# Editing a minibinder against an LprI domain protein

The target is a lysozyme inhibitor LprI N-terminal domain-containing protein from Hyphomicrobiales.

Target sequence: MTGIVAIAIVPSESIAADIVPNFNITANCKAELAGGSSIGETLDSCINDERQAKDQLTQAWGTYSTTDKNACIKETSMDGKPSYVELQTCLEMAIESNARHGSKK

Starting binder: MKNIKEKYEALIRILRKLEGLDAEQIKERVYKDRRYLKKQKKKVKDHKDDYDKDEKKEILEYIDKILDLLKELLKKAKS

This is the structural model for those sequences.
Amino acid sequence: MTGIVAIAIVPSESIAADIVPNFNITANCKAELAGGSSIGETLDSCINDERQAKDQLTQAWGTYSTTDKNACIKETSMDGKPSYVELQTCLEMAIESNARHGSKK
Amino acid sequence: MKNIKEKYEALIRILRKLEGLDAEQIKERVYKDRRYLKKQKKKVKDHKDDYDKDEKKEILEYIDKILDLLKELLKKAKS
């Protein structure tokens, strides 16, 4: 009886930032609409927007810095209803902000 | 990122670059950014302990300013 089980159990949490997080799109869209919706917003439109944002984030995921990914995941997860649209917007804003800030230093 | 101003000014700069794009591109961006800002506004109101009073005021002022900008962009796109 030998315990060669040590390494395959739990990697560090930094691996979660290596791939696009898995959010429950349908549940989160339902929760958002239950709190009131904009004119023209439906469950189907919310789901479609989330899926499109997820696809675009997946294609671009390697281009974002780890710092920005972690901060934006934290932002969208804060209320327990994470959104790919929110994550995408946060990352776009961070990139634009870093371009101006980074040219200074 | 430590600066609320830098964050929301970045969004304003992104939106200014949309002027001149076709109406469908503008509408898609406006709807996404409106969803983003609505969610941020709710978070600031619901999670009071995560923001001090001055941060909350600054965030809400930027959100309102940008929501007005989105209304103007959408109005131009419909014309």
């Amino acid at each position: 009886m030998t315990g060669i089980v040590a390494i395959a159990i739990v990697p560090s949490e930094s691996i979660a930032a290596d791939i696009v997080p898995n959010f429950n799109i349908t549940a989160n869209c339902k929760a958002e609409l239950a709190g009131g919706s904009s004119i023209g917003e439906t469950l189907d439109s919310c789901i479609n927007d989330e899926r499109q944002a997820k696809d675009q984030l997946t294609q671009a995921w390697g281009t974002y810095s780890t710092t920005d990914k972690n901060a934006c995941i934290k932002e969208t997860s804060m209320d327990g209803k994470p959104s790919y649209v929110e994550l995408q917007t946060c990352l776009e804003m961070a990139i634009e902000s870093n371009a101006r800030h980074g040219s200074k230093k | 990122m430590k600066n609320i101003k830098e964050k929301y000014e970045a969004l304003i700069r992104i939106l200014r670059k949309l002027e001149g794009l076709d109406a469908e591109q503008i509408k898609e961006r406006v709807y996404k950014d409106r969803r983003y800002l609505k969610k941020q506004k709710k978070k600031v109101k619901d999670h009071k302990d995560d923001y001090d009073k001055d941060e909350k005021k600054e965030i809400l002022e930027y959100i309102d300013k940008i929501l007005d900008l989105l209304k103007e962009l959408l109005k131009k796109a419909k014309s």

All structures and outcomes here are computed predictions, without experimental confirmation.

## Round 1: K to M at position 7, L to N at 11, R to K at 13, D to L at 33

The predicted result is far worse, with no reliable binding pose. In the starting binder's first helix, K7 pairs with target E75, and both K7 and L11 rest against target M93. Losing that charge and placing a polar asparagine beside methionine may both contribute.

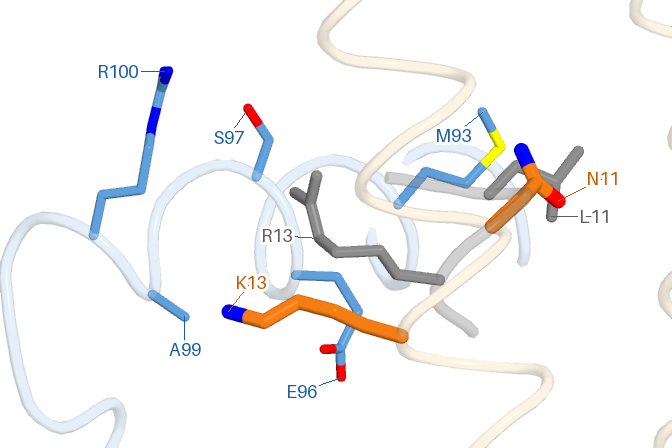
R to K at 13 and L to N at 11 near target M93, E96 and R100, with old side chains gray, new ones orange and target residues blue. Throughout, dashed lines are the polar contacts of just the one model drawn; some don't hold up in repeat predictions, and the text doesn't count them.

## Round 2: Y to I at position 36, K to P at 38, D to M at 50

After these edits, the binder is predicted to bind about as before, so the starting design stays. In its second helix, I36 gives up tyrosine's contacts with target E75 and M93 but lies against V85, E86 and T89, which may compensate. Binder P38 loses a hydrogen bond to the backbone of target G36, while loop residue M50 keeps touching target M78.

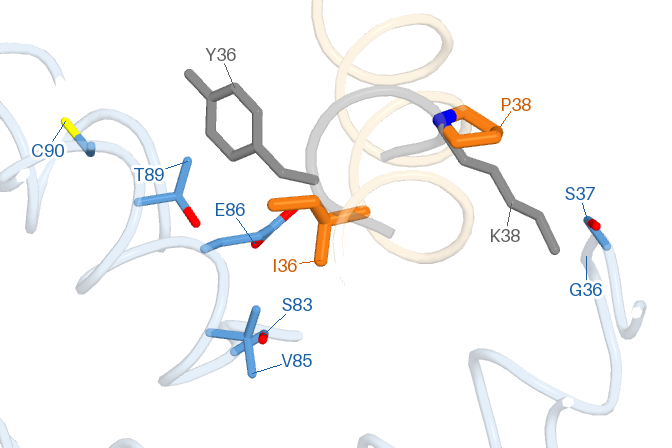
Y to I at 36 and K to P at 38 near target G36, V85, E86 and T89.

## Round 3: K to L at position 32, Q to M at 40

For binding, this pair is predicted to be beneficial, and it becomes the best design so far. In the second helix, L32 keeps contact with target V85 and adds D49. Binder M40 trades hydrogen bonds to target E75 and E86 for packing against E75. Nonpolar side chains may fit these spots better, though neither edit is tested alone.

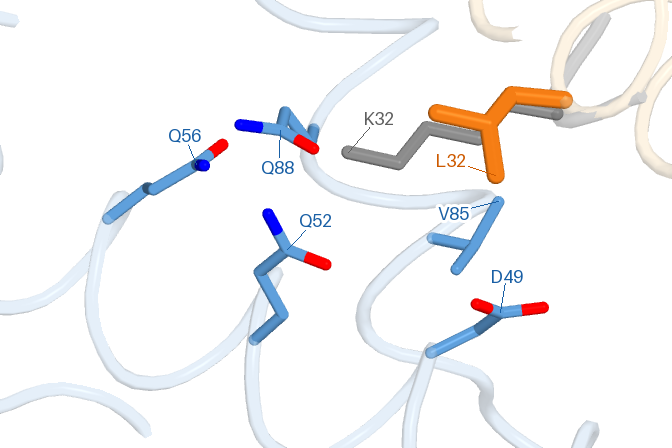
K to L at 32 near target D49 and V85.

## Round 4: K to R at position 7, R to D at 34, Y to H at 36, D to M at 50

This variant's modelled hold is much weaker, and it is discarded. Binder R7 and H36 both lose target M93, H36 also loses the hydrogen bond to E75, and D34 only grazes target I39. Thinner coverage of hydrophobic surface plausibly outweighs the wider contact that binder M50 makes.

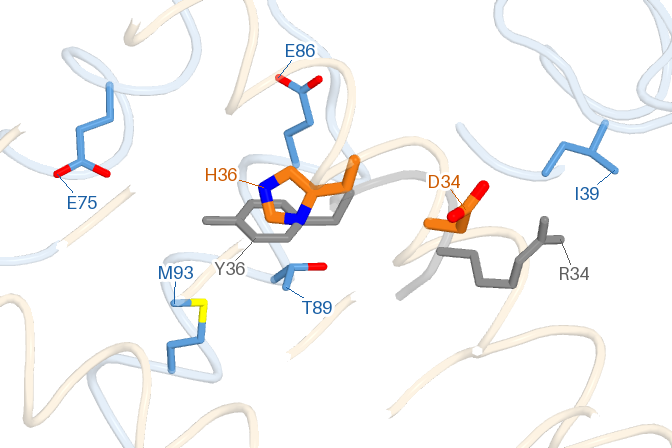
Y to H at 36 and R to D at 34 near target I39, E75 and M93.

## Round 5: L to A at position 32, Y to K at 36, D to N at 50

The prediction is far worse, with no dependable pose, so round 3 stands. Alanine offers target V85 less surface than leucine, and lysine may poorly replace the ring lying against target T89 and M93.

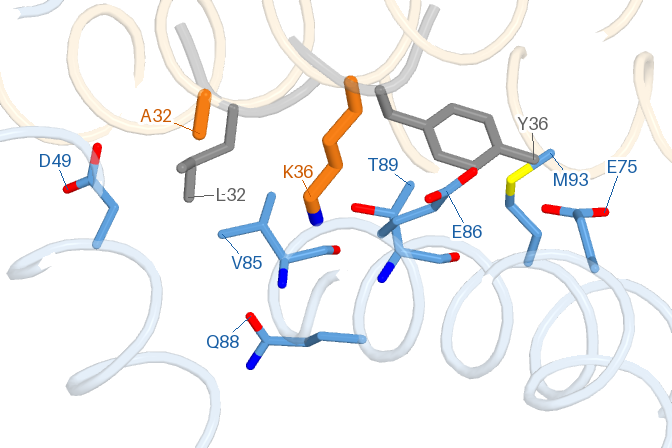
Y to K at 36 and L to A at 32, overlaid on the earlier pose near target V85, T89 and M93.

## Round 6: L to Q at position 32, R to K at 34, K to H at 43, Y to N at 51

After these edits, the binder is expected to bind much more loosely, and they are dropped. Binder H43 loses lysine's salt bridge to target E86 and hydrogen bond to the E75 backbone. Loop residues H47, D50 and N51 all release target M78, suggesting that this end of the interface loosens.

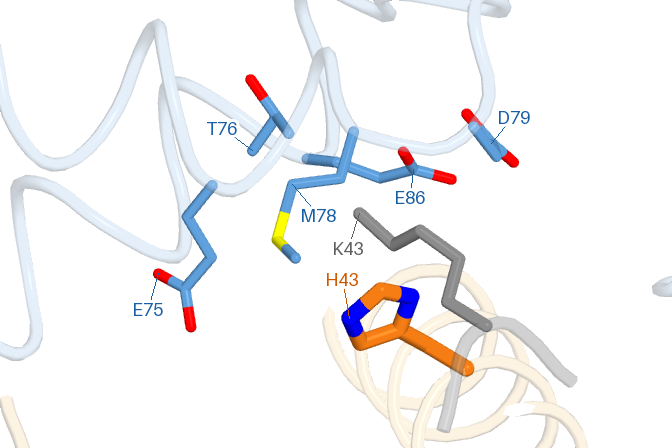
K to H at 43 near target E75, M78 and E86.

## Round 7: D to Y at position 33, R to Q at 34, K to R at 42, D to T at 52

These edits are predicted to help binding and give the best design so far. In the second helix, D33 only brushes target T89, whereas Y33 packs against T89 and E92 and hydrogen-bonds to E92. The other new residues make no steady contact, making tyrosine a plausible but unproven cause.

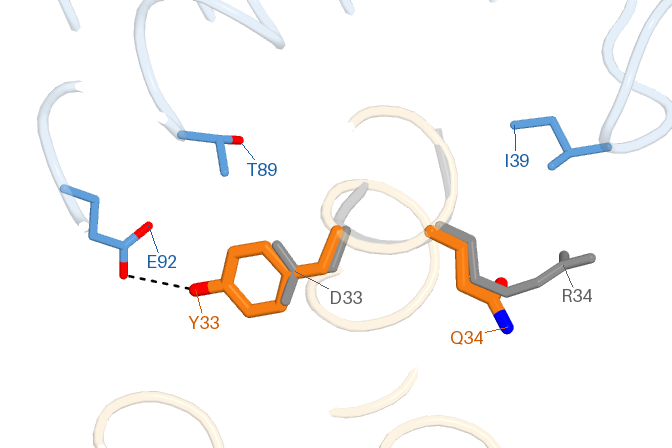
D to Y at 33 and R to Q at 34 near target I39, T89 and E92.

## Round 8: L to W at position 32, Y to L at 33, M to Q at 40

The predicted hold is weaker, so round 7 stands. Binder W32 reaches more of the target, including Q52 and A53, but L33 loses target E92 and Q40 exchanges packing on E75 for a hydrogen bond to E86. The larger ring apparently cannot offset these changes.

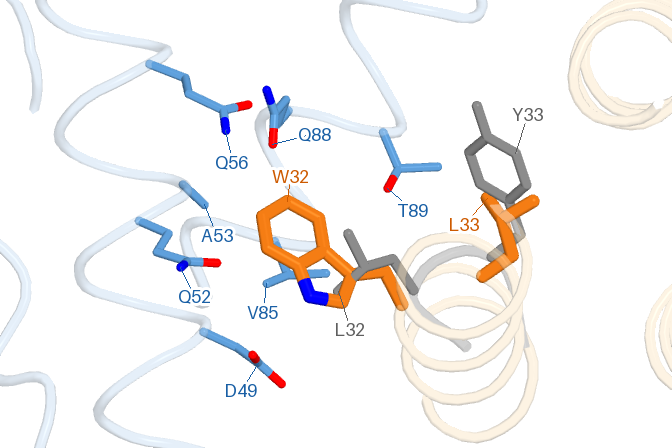
L to W at 32 and Y to L at 33 near target Q52, V85 and T89.

## Round 9: A to E at position 10, R to K at 29, Y to E at 36, K to F at 43

The computed outcome is far worse, without a credible pose, and the set is discarded. Binder A10 sits against target E96, and Y36 against E75 and E86, so the new glutamates probably meet repulsion. Binder F43 also cannot form lysine's salt bridge.

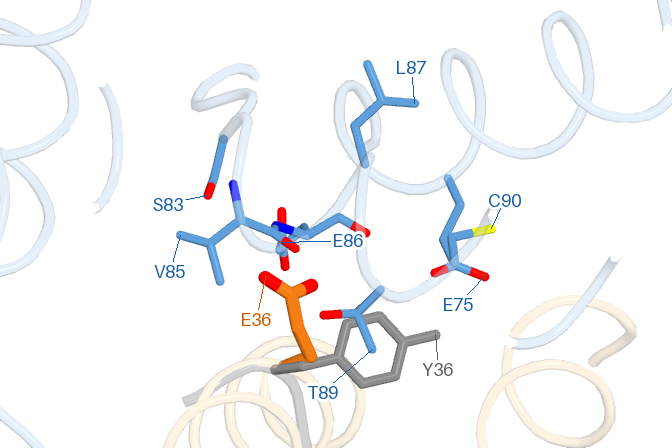
Y to E at 36, overlaid on the earlier pose near target E75 and E86.

## Round 10: Y to W at position 8, K to R at 17, K to L at 39, Y to F at 51

This variant is predicted to bind more loosely and is set aside. Its W8, R17 and F51 preserve the old contacts. Binder L39, however, loses the salt bridge to target E86 and the hydrogen bond to the K81 backbone, the likeliest cost.

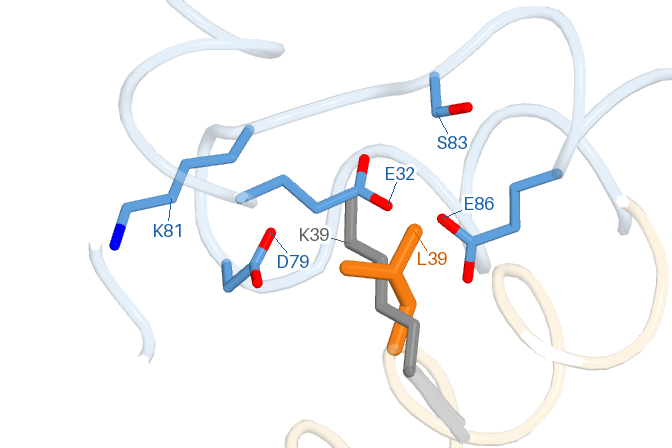
K to L at 39 near target K81 and E86.

## Round 11: Y to F at position 36, K to E at 43

This pair is predicted to be very harmful to binding and is not kept. Binder F36 lacks the hydroxyl that bonds to target E75, while E43 brings negative charge beside target D79 and E86. Since round 2 tolerates losing that hydroxyl, charge reversal is the stronger suspect.

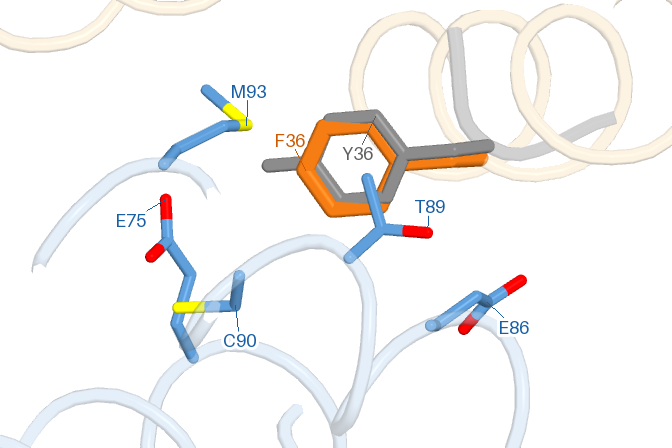
Y to F at 36 near target E75, E86 and M93.

## Round 12: R to I at position 13, I to E at 14

The modelled hold is far weaker, so round 7 stands. In the first helix, I13 loses the salt bridge to target E96. Binder E14 leaves target M93 and crowds E92 and E96, probably turning useful packing into repulsion.

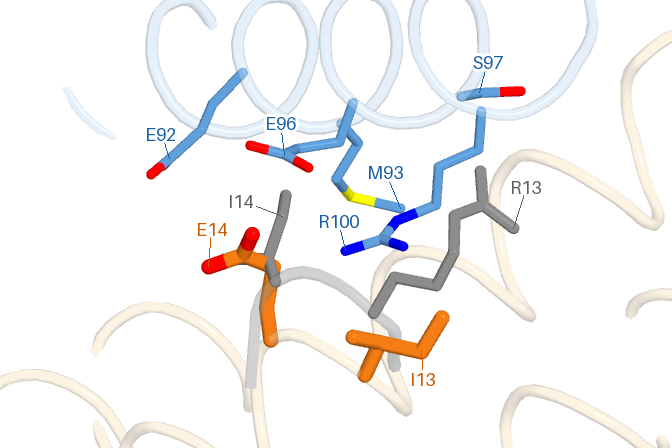
R to I at 13 and I to E at 14 near target E92, M93 and E96.

## Round 13: Y to H at position 31, M to F at 40

The prediction is far worse, and both edits are dropped. Binder H31 moves from target I39 to hydrogen-bond with E41, while F40 still touches target E75. Binder Y8, Y33 and Y36 lose some packing, perhaps displaced by the rigid phenylalanine, but the contacts do not fully explain so large a fall.

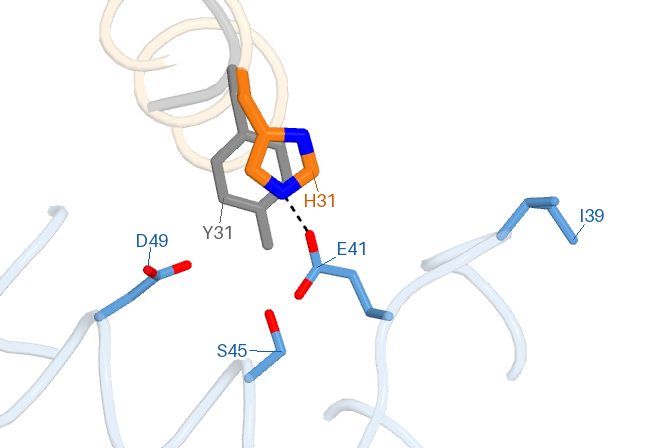
Y to H at 31 near target I39 and E41.

## Round 14: E to K at position 6, L to K at 11, I to M at 14, Y to H at 36

This variant is expected to bind far more loosely, finds no convincing pose and is discarded. In the best design so far, L11, I14 and Y36 cover target M93, and a charged lysine probably suits that patch poorly. The hydrogen bond from binder E6 to target H101 is also at stake.

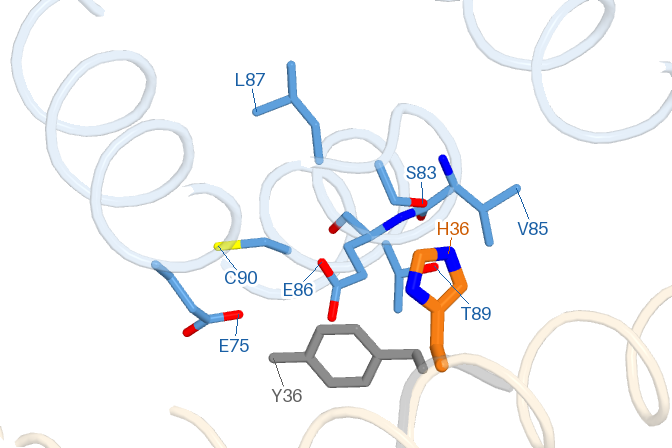
Y to H at 36, overlaid on the earlier pose near target E75, E86 and T89.

## Round 15: M to N at position 1, E to R at 28, D to F at 50

These edits are predicted to benefit binding and form the best design so far. In the second helix, E28 makes no steady contact, whereas R28 pairs with target D49 and hydrogen-bonds to Q52. Loop residue F50 adds target K74 to its contact with M78, and N1 stays off the interface. Matching charge and broader packing may both help.

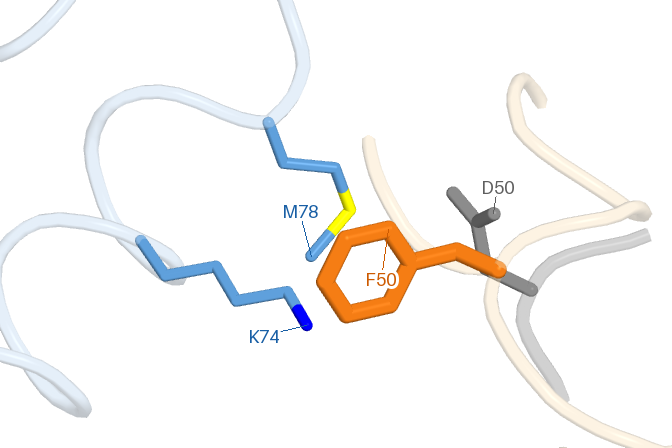
D to F at 50 near target K74 and M78.

## Round 16: K to T at position 7, R to P at 29, K to R at 39, K to R at 43

The computed hold is much weaker, so round 15 stands. Binder R39 and R43 gain salt bridges, but T7 loses target E75 and P29 loses E92. Proline may also distort the second helix.

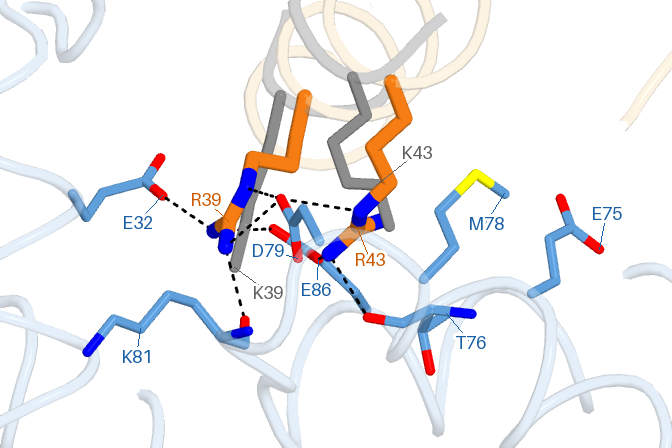
K to R at 39 and 43 near target E32, D79 and E86.

## Round 17: Y to F at position 8, L to S at 32, R to E at 35

The predicted result is worse, and the edits are dropped. Binder F8 keeps target M93, but S32 loses V85. Binder E35 forfeits salt bridges to target E32, D49 and E50 and sits near E41, a likely electrostatic penalty.

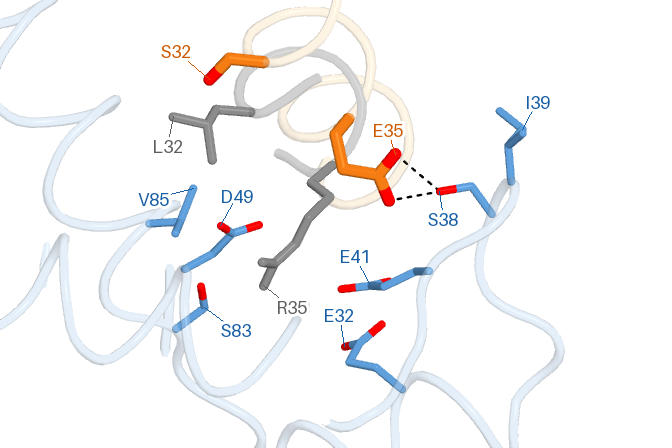
R to E at 35 and L to S at 32 near target E32, E41, D49 and V85.

## Round 18: Y to I at position 8, R to K at 29, M to R at 40

This variant is predicted to bind far more loosely and is discarded. Its K29 keeps target E92, but I8 no longer reaches M93. Binder R40 pairs with target E75 and E86, yet Y36 and K43 lose their hydrogen bonds to E75, suggesting that arginine disrupts its neighbors.

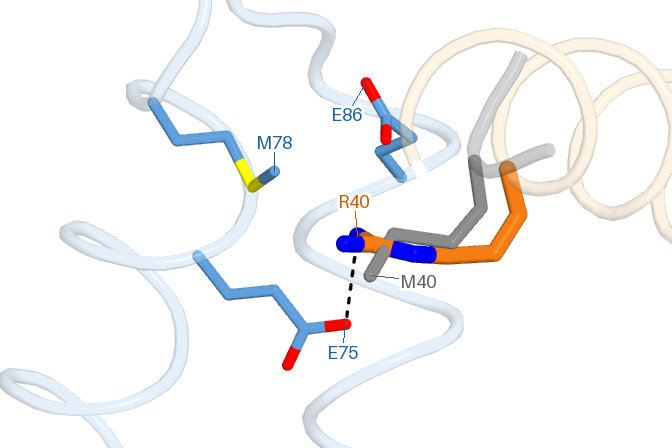
M to R at 40 near target E75 and E86.

## What this target wants from a binder

The best design overall combines the edits of rounds 3, 7 and 15. It is predicted to bind far better than the start, with a confidently modelled interface.

Final binder: NKNIKEKYEALIRILRKLEGLDAEQIKRRVYLYQRYLKKMKRKVKDHKDFYTKDEKKEILEYIDKILDLLKELLKKAKS

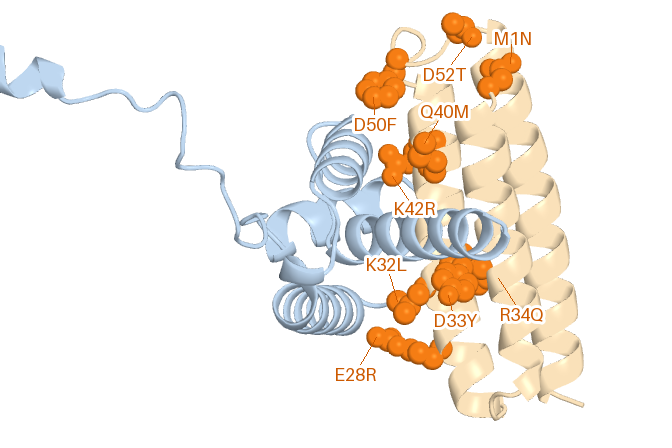
The final complex, with the target pale blue, the binder pale orange and changed side chains as orange spheres.

The predictions favor nonpolar packing surrounded by positive charge, though grouped edits leave individual contributions uncertain. Binder Y8, A10, L11, I14 and Y36 cover target M93, L32 meets V85, M40 meets E75, and aromatic F50 and Y51 lie against M78. Binder Y33 offers a ring to target T89 and a hydroxyl to E92.

Basic side chains suit the target's acids: binder K7 faces E75, R13 and K17 face E96, R28 and R35 face D49, R29 faces E92, and K39 and K43 face E86.

The predictions disfavor acidic residues at binder positions 10, 14, 35, 36 and 43, polar ones at 11, and arginine or phenylalanine at 40. New salt bridges are not enough when established contacts are lost to the same set of edits.